Researcher: This site on the ATP synthase epsilon chain from Mollicutes mixes greasy side chains with charged and polar ones along a loop and nearby strands. How does an antibody Fv cover the first kind while satisfying the second?

The target is: MSIKLKIVTPNGIFIDSKEVEIINVKTIDGDMGILKNMAPFTTALKISQLNFRTNTKTTYLHINGGIMEVTQQECKIITEGLNLVDQHGNILSTPDKFE

The starting Fv is: VH: EVQLVESGGGLIQPGGSLRLSCAASGLTFSKNAMSWVRQAPGKGLEWVSVIFVDGKTDYADSVKGRFTISRDNSKNTLYLQMNSLRAEDTAVYYCARLIIHFSSWGQGTLVTVSS VL: DIQMTQSPSSLSASVGDRVTITCQASQDISDYLNWYQQKPGKAPKLLIYDADTLQTGVPSRFSGSGSGTDFTFTISSLQPEDIATYYCQQGDRLPYTFGQGTRLEIK

Predicted starting complex, target first:
Amino acid sequence: MSIKLKIVTPNGIFIDSKEVEIINVKTIDGDMGILKNMAPFTTALKISQLNFRTNTKTTYLHINGGIMEVTQQECKIITEGLNLVDQHGNILSTPDKFE
Amino acid sequence: EVQLVESGGGLIQPGGSLRLSCAASGLTFSKNAMSWVRQAPGKGLEWVSVIFVDGKTDYADSVKGRFTISRDNSKNTLYLQMNSLRAEDTAVYYCARLIIHFSSWGQGTLVTVSS
Amino acid sequence: DIQMTQSPSSLSASVGDRVTITCQASQDISDYLNWYQQKPGKAPKLLIYDADTLQTGVPSRFSGSGSGTDFTFTISSLQPEDIATYYCQQGDRLPYTFGQGTRLEIK
Repeated sequence: MSIKLKIVTPNGIFIDSKEVEIINVKTIDGDMGILKNMAPFTTALKISQLNFRTNTKTTYLHINGGIMEVTQQECKIITEGLNLVDQHGNILSTPDKFE
Repeated sequence: EVQLVESGGGLIQPGGSLRLSCAASGLTFSKNAMSWVRQAPGKGLEWVSVIFVDGKTDYADSVKGRFTISRDNSKNTLYLQMNSLRAEDTAVYYCARLIIHFSSWGQGTLVTVSS
Repeated sequence: DIQMTQSPSSLSASVGDRVTITCQASQDISDYLNWYQQKPGKAPKLLIYDADTLQTGVPSRFSGSGSGTDFTFTISSLQPEDIATYYCQQGDRLPYTFGQGTRLEIK
């Protein structure tokens, strides 16, 4: 089961339509795991670390806050900026696009 | 394509100092973590130091207090200041781009510490 | 610190042989295990990262597997240009550490 992830920054589209199993985020309403087929909602994201998983691989990002829109098939995040981090929060790069 | 070119190696006596440089091109230098990795002649690889995007640094225990990693983003250059050099610091020194793994490497510069 | 132990330290094989190298971590490193190839006089080259992901441009005869503490690197059909020393490396936590290397030769 996968949901499509889109992440947009001021530098453009970081992730356009990536199938992920789960997105773990920290929101103003608490920590959440975003899955396919959730009831639609919108919330604000804290300045925080998030991660998403594809197959067995987990990607960690630090985001500078943002707005998250969730539908049954898509999770869209608009953020003012992000960094690629390791699982310990060390900043590895500041990419414009996800590789 | 990413290119990393090390320089500044040479022969130095124990207790001496050298500064290594790594000129980077083909990447947005300021937006990438960078590391030094060394290899003693005929031996394996040893991680030496890292500088992360936010300027945080770390070092292998064998070089702490003697080596300082730094960068000049305006010159796209990574540095390693090596003080109080010892014979066991003799190695080829590589700079490498860090993305959880060492994805790009320079060709290395040899540092020989000998009387 | 996490110690990385490779086996064997060296091996000889014939062109076309299946070659297997193992790497053991002293602590659980999840899948944060990378494999590098180094030819004499050259810098290391990344082949495989995160245990099993092939770096762009690397031939499909190279593969990796494992998680936790036990990892395997395989060349499915050895080619003459594969003569090199191979290193594993954990990227789970600082200090990043390498295995001692495996020197591969053609018989």

Modeller: Every structure and binding outcome here is a prediction, with no measured affinity behind it. Numbering is sequential along each chain.

At the start, heavy K31, A33 and V53 form backbone hydrogen bonds with target T94, L92 and I91, respectively, while hydrophobic heavy side chains gather around L92. The light chain meets target K57, Q87 and H88, largely through aspartates. Each candidate is compared with the baseline, the best design so far.

Researcher: What happens with heavy F52L in CDR-H2 and heavy I100M in CDR-H3?

Modeller: Predicted binding is essentially unchanged, so the baseline stays. Phenylalanine lies against target N90, I91 and L92, whereas the smaller leucine reaches only N90. Methionine keeps isoleucine's contact with L92, though heavy L98 loses its own.

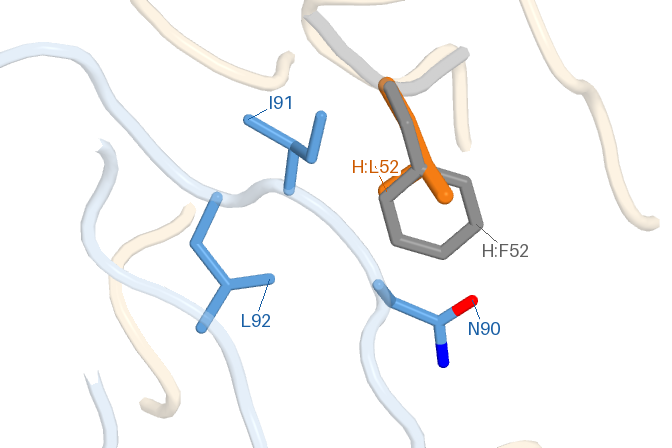
Heavy F52L beside target N90, I91 and L92, with the old side chain gray, the new one orange and target residues blue. Dashes in these pictures mark polar contacts in a single prediction; the discussion ignores those that don't recur across predictions.

Researcher: And heavy D54N, in CDR-H2?

Modeller: Predicted affinity is about the same, and the mutation is left behind. Both side chains rest against target I91, suggesting that this contact does not need the negative charge.

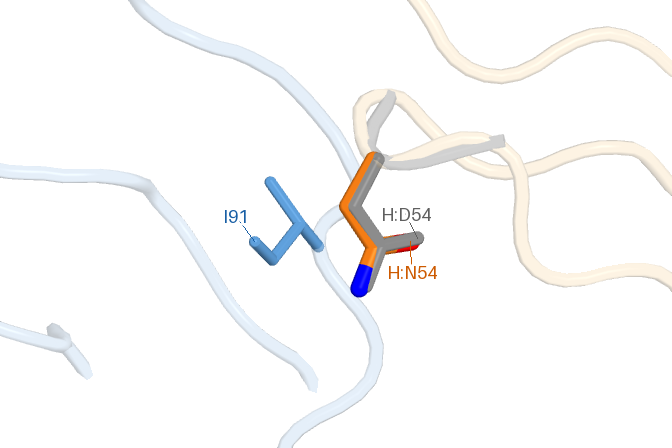
Heavy D54N beside target I91.

Researcher: What about heavy I99L, in CDR-H3?

Modeller: Predicted binding is improved, making this the baseline. Isoleucine only grazes target L84 and L92, while leucine settles against L84. Moving the branch farther from the backbone probably gives a better hydrophobic fit.

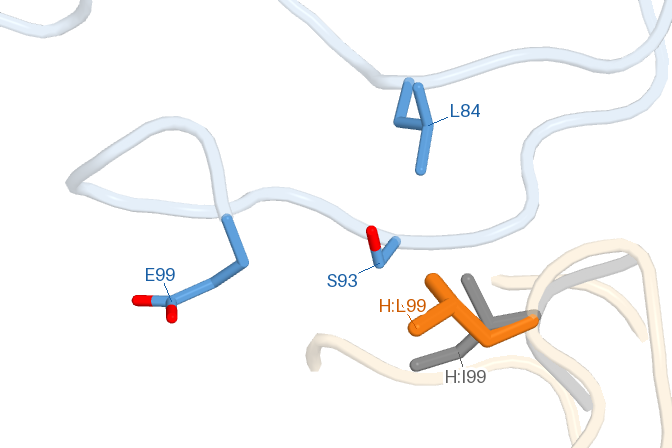
Heavy I99L with target L84, S93 and E99.

Researcher: Suppose heavy D54E is paired with light D92E in CDR-L3?

Modeller: Predicted affinity is lower, so neither is kept. Heavy E54 stays against target I91 and adds a hydrogen bond to its backbone. Light E92 retains the bonds to target Q87 and H88 and adds a backbone bond with Q87. These gains do not explain the decline, though longer, more flexible side chains may cost more to hold still.

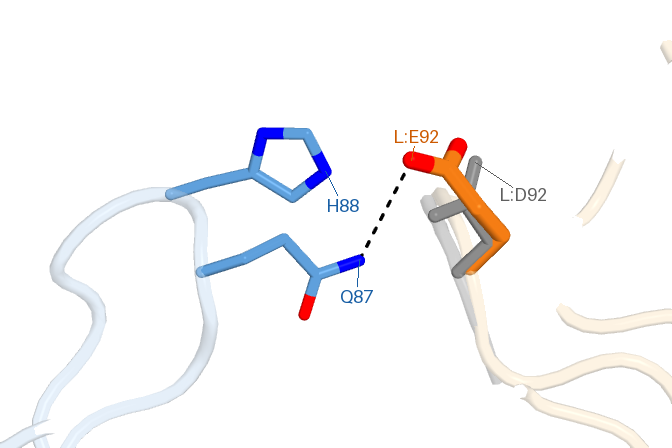
Light D92E beside target Q87 and H88.

Researcher: How does light R93T, in CDR-L3, fare?

Modeller: It leaves predicted binding about where it was and is not adopted. Arginine and threonine both just brush target H88, so the positive charge seems to contribute little.

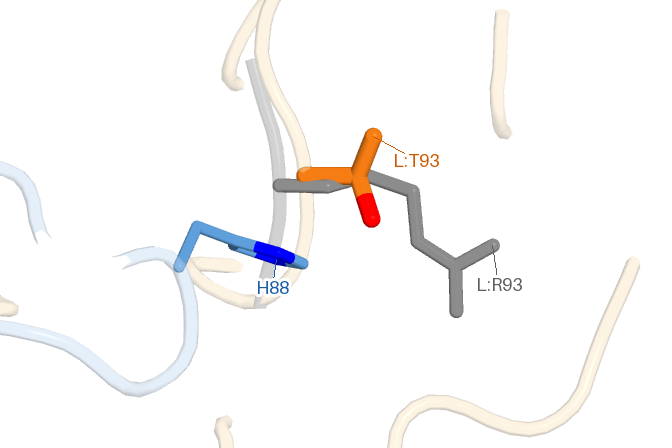
Light R93T beside target H88.

Researcher: And heavy F52M?

Modeller: Predicted binding is reduced, and phenylalanine stays. Methionine keeps target N90 but loses I91 and L92, while light Y32 trades its contact with target Q87 for a hydrogen bond to the T58 backbone. Leucine gave up the same contacts at heavy 52 in a pair with no clear penalty, so their loss is an incomplete explanation.

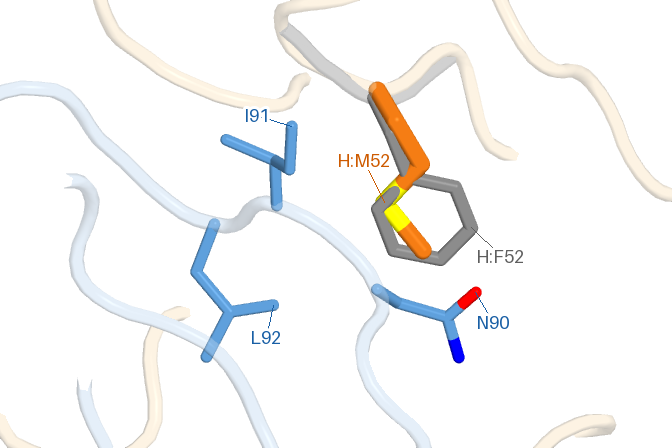
Heavy F52M with target N90, I91 and L92.

Researcher: What do heavy V53I, in CDR-H2, and heavy I100P do together?

Modeller: There is no clear change in predicted affinity, and the baseline holds. Heavy I53 keeps valine's backbone bond and packing at target I91 and S93, and also reaches L92. Proline largely withdraws from L92, and heavy F52 loses I91. Gains and losses may cancel.

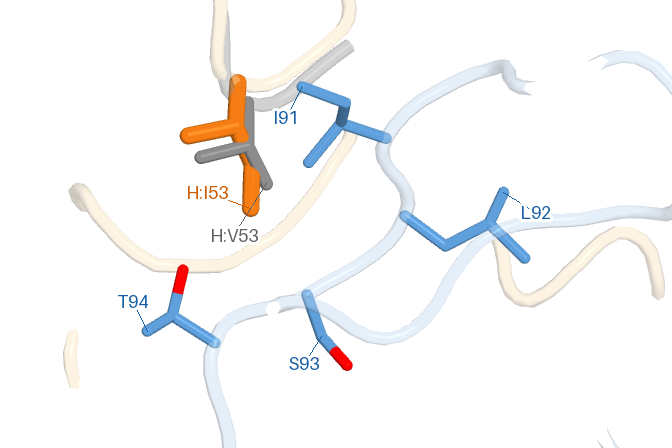
Heavy V53I with target I91, L92, S93 and T94.

Researcher: What about reversing a charge in CDR-H1 with heavy K31E?

Modeller: Predicted affinity is lower, so lysine remains. The backbone bond and packing with target T94 both survive. Target D96 is nearby, however, and could favor lysine while repelling glutamate.

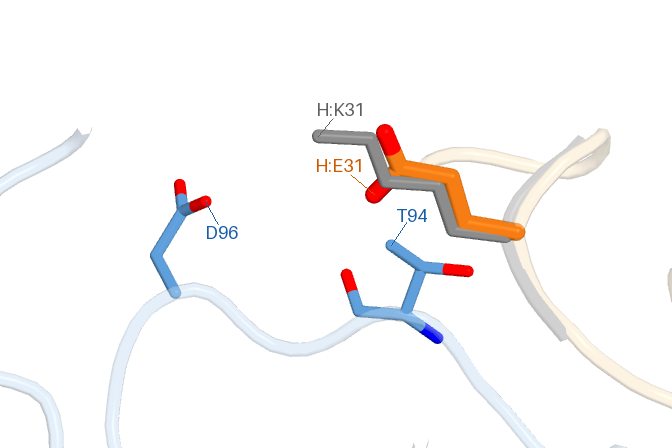
Heavy K31E near target T94 and D96.

Researcher: Take heavy A33G in CDR-H1 with light D31G in CDR-L1.

Modeller: Predicted binding is effectively unchanged, and neither carries forward. Heavy G33 keeps the backbone bond to target L92 but lacks alanine's methyl to pack there. Light G31 gives up the salt bridge to target K57 and only skims T56. Light D50 loses its backbone bond with K57, and light Y32 shifts from target Q87 to the T58 backbone. The contacts do not show why so much loss is tolerated.

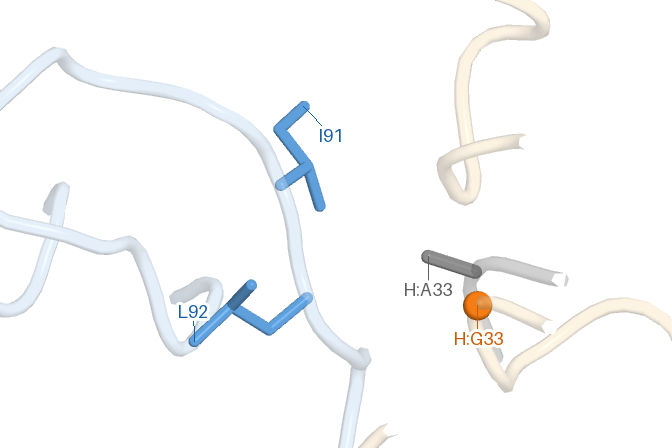
Heavy A33G beside target I91 and L92.

Researcher: And light D31E alone?

Modeller: Predicted affinity hardly moves, so the baseline stands. Despite keeping the charge, glutamate loses the salt bridge and makes only glancing contact with target T56, K57 and T58. That bridge appears dispensable, perhaps because light D52 also pairs with K57.

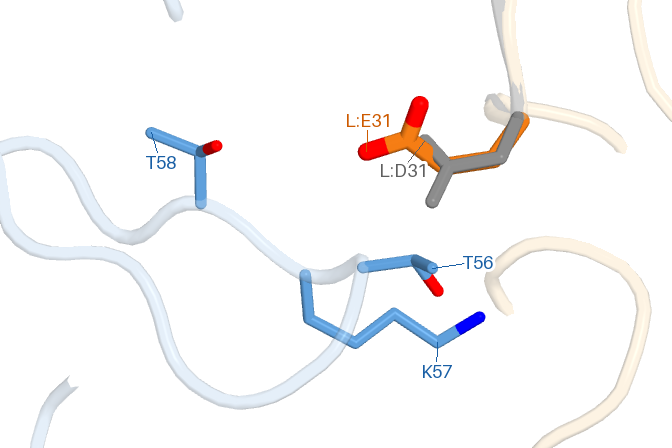
Light D31E near target T56, K57 and T58.

Researcher: What comes of heavy F52W with heavy L98F in CDR-H3?

Modeller: Predicted affinity is higher, and both join heavy I99L in the baseline. Tryptophan lies against target N90, giving up I91 and L92, while heavy F98 takes over leucine's contact with L92. Heavy L99 now meets L92 too, and heavy I100 reaches target D86, though light Y32 loosens from Q87. The larger rings may tighten the packing around L92, but their separate contributions are unknown.

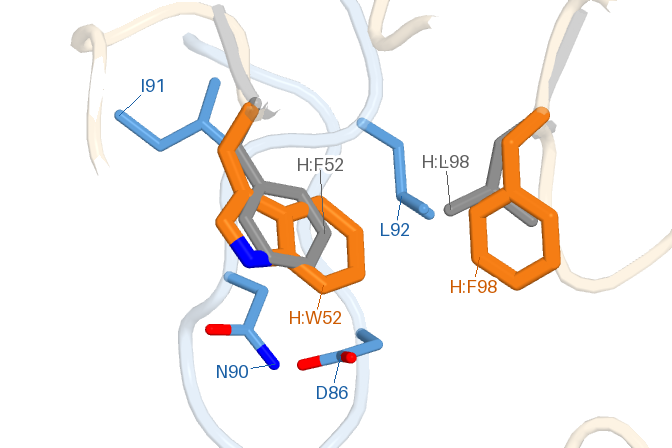
Heavy F52W and L98F with target D86, N90, I91 and L92.

Researcher: How about heavy A33P with light Y32W in CDR-L1?

Modeller: Predicted binding is greatly reduced, and both are discarded. Heavy A33 packs and bonds with target L92, and light Y32 lightly touches T58, Y60 and Q87, but the candidate has no reliable pose to compare. Proline lacks a backbone NH and could disrupt the pairing with L92, although the bulkier tryptophan might also be responsible.

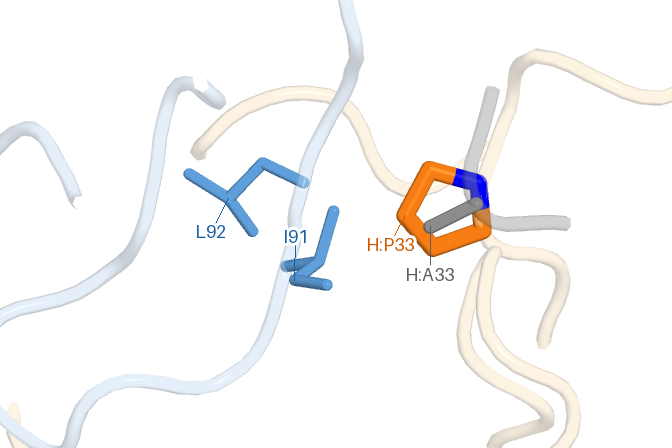
Heavy A33P beside target I91 and L92.

Researcher: And heavy W52S with heavy L99M?

Modeller: Predicted affinity is far lower, so the baseline is retained. The original side chains cover target N90 and L92, respectively, and the new ones cannot be placed with confidence. Serine removes a broad packing surface and methionine adds flexibility, so either could contribute.

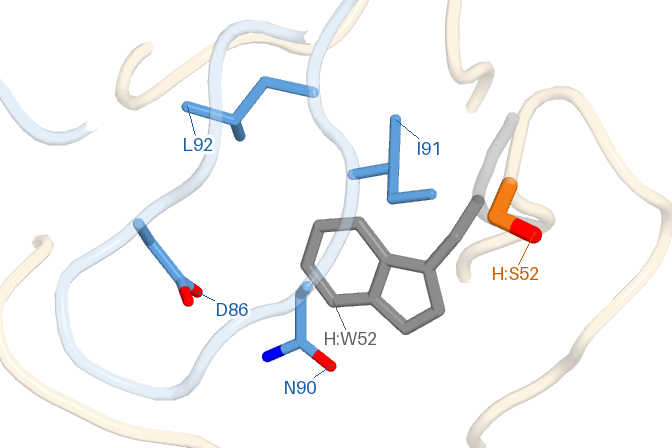
Heavy W52S, laid onto the earlier design's pose, with target D86, N90, I91 and L92.

Researcher: What if heavy K31Q accompanies heavy V53I?

Modeller: Predicted binding is sharply reduced, and neither is kept. The baseline residues hold the target backbone at T94 and I91, but the candidate's pose is uncertain. Losing the positive charge near target D96 would fit the K31E result. Still, V53I was tolerated only with another partner on an earlier baseline, so it cannot be cleared.

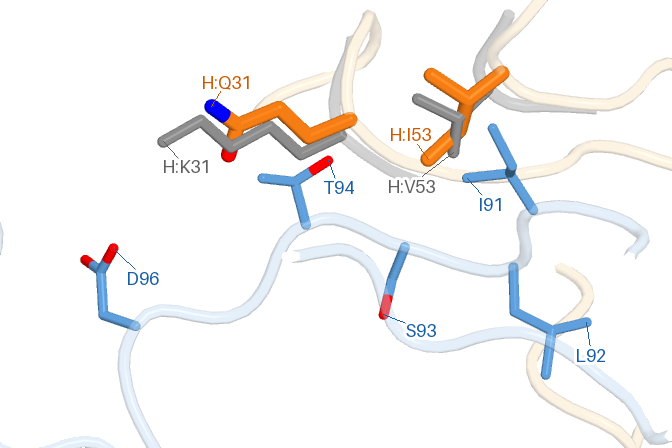
Heavy V53I and K31Q with target I91, L92, S93, T94 and D96.

Researcher: What does heavy A33W do by itself?

Modeller: Predicted affinity is much lower, and alanine stays. No dependable pose emerges. Alanine sits against target L92 where the backbones meet, probably leaving no room for an indole ring. Glycine's tolerance in an earlier pair fits that reading.

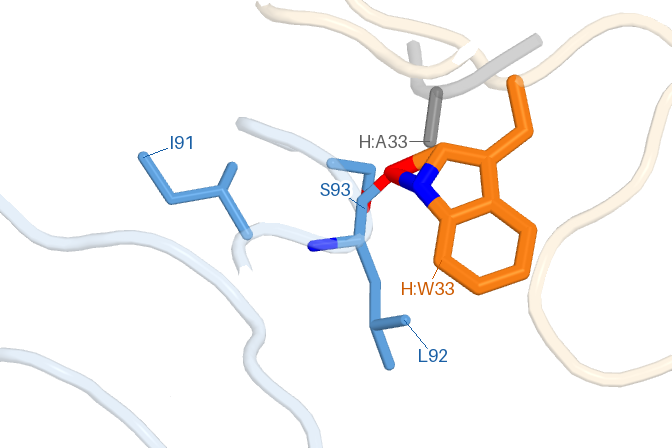
Heavy A33W with target I91, L92 and S93.

Researcher: How do light D31Y and light R93G fare together?

Modeller: Predicted binding is improved, and the pair enters the baseline. Tyrosine replaces the salt bridge with packing against target K57 and a hydrogen bond to the T58 backbone. Light T53 gains a bond to K57, and light Y32 now packs and bonds with target Q87. Glycine, like arginine, scarcely meets H88. A ring suits lysine's long hydrocarbon stem, but glycine could also help by freeing its loop.

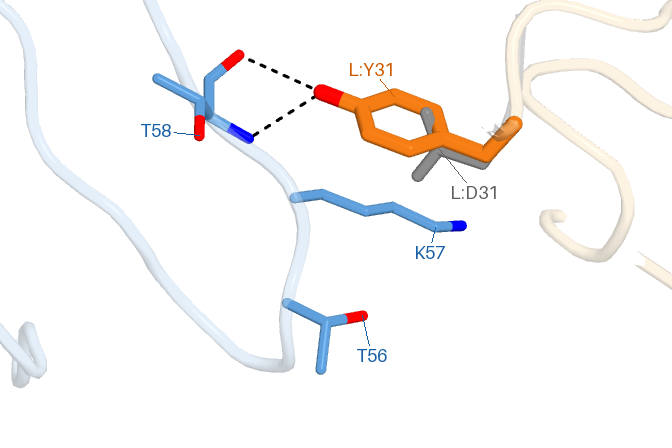
Light D31Y with target T56, K57 and T58.

Researcher: And light Y31L with light D92F?

Modeller: Predicted affinity is lower, so both are dropped. Leucine packs against target T56 and K57 but loses the bond to T58. Phenylalanine keeps the backbone bonds with target Q87 and H88, replacing aspartate's side-chain bond to Q87 with packing. Light Y32 and D50 also lose their bonds to Q87 and K57, respectively. Hydrophobic contact seems a poor substitute for these polar links.

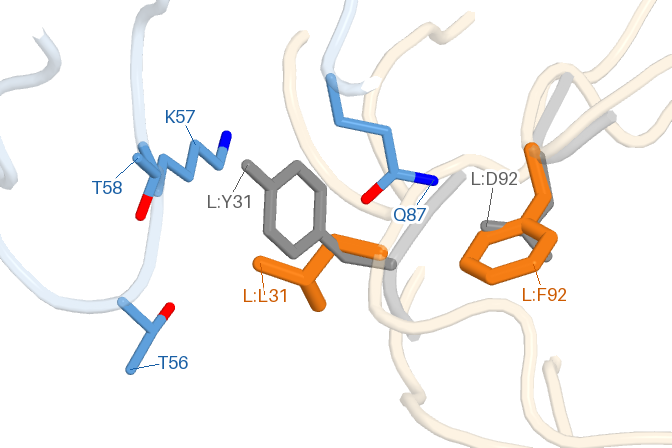
Light D92F and Y31L with target T56, K57, T58 and Q87.

Researcher: Which design comes out best overall?

Modeller: The one carrying heavy F52W, L98F and I99L with light D31Y and R93G. Its predicted affinity is far higher than the start's, and its confidently modelled interface includes a salt bridge between heavy K31 and target D96.

Its sequence is: VH: EVQLVESGGGLIQPGGSLRLSCAASGLTFSKNAMSWVRQAPGKGLEWVSVIWVDGKTDYADSVKGRFTISRDNSKNTLYLQMNSLRAEDTAVYYCARFLIHFSSWGQGTLVTVSS VL: DIQMTQSPSSLSASVGDRVTITCQASQDISYYLNWYQQKPGKAPKLLIYDADTLQTGVPSRFSGSGSGTDFTFTISSLQPEDIATYYCQQGDGLPYTFGQGTRLEIK

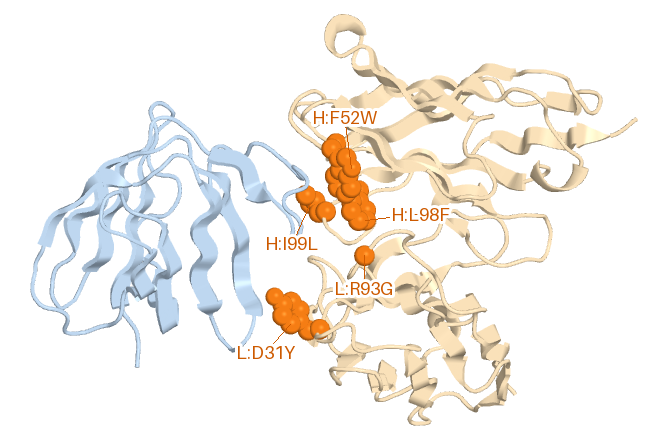
The whole final complex, with the target pale blue, the binder pale orange and side chains that differ from the start as orange spheres.

Researcher: So what does this target want from a binder?

Modeller: The predictions favor backbone pairing from heavy 31, 33 and 53 to target T94, L92 and I91, with lysine at heavy 31 near D96 and a small residue at heavy 33. They favor hydrophobic heavy 98 to 100 around target L92, including leucine at 99, and an aromatic at heavy 52 against N90.

On the light chain, they favor tyrosines at 31 and 32, polar partners for target K57, and aspartate at 92 facing Q87. They argue against bulk at heavy 33, an acid at heavy 31 and methionine at heavy 52. With less certainty, since these came in pairs, avoid proline at heavy 33, serine at heavy 52 and purely hydrophobic replacements at light 31 and 92.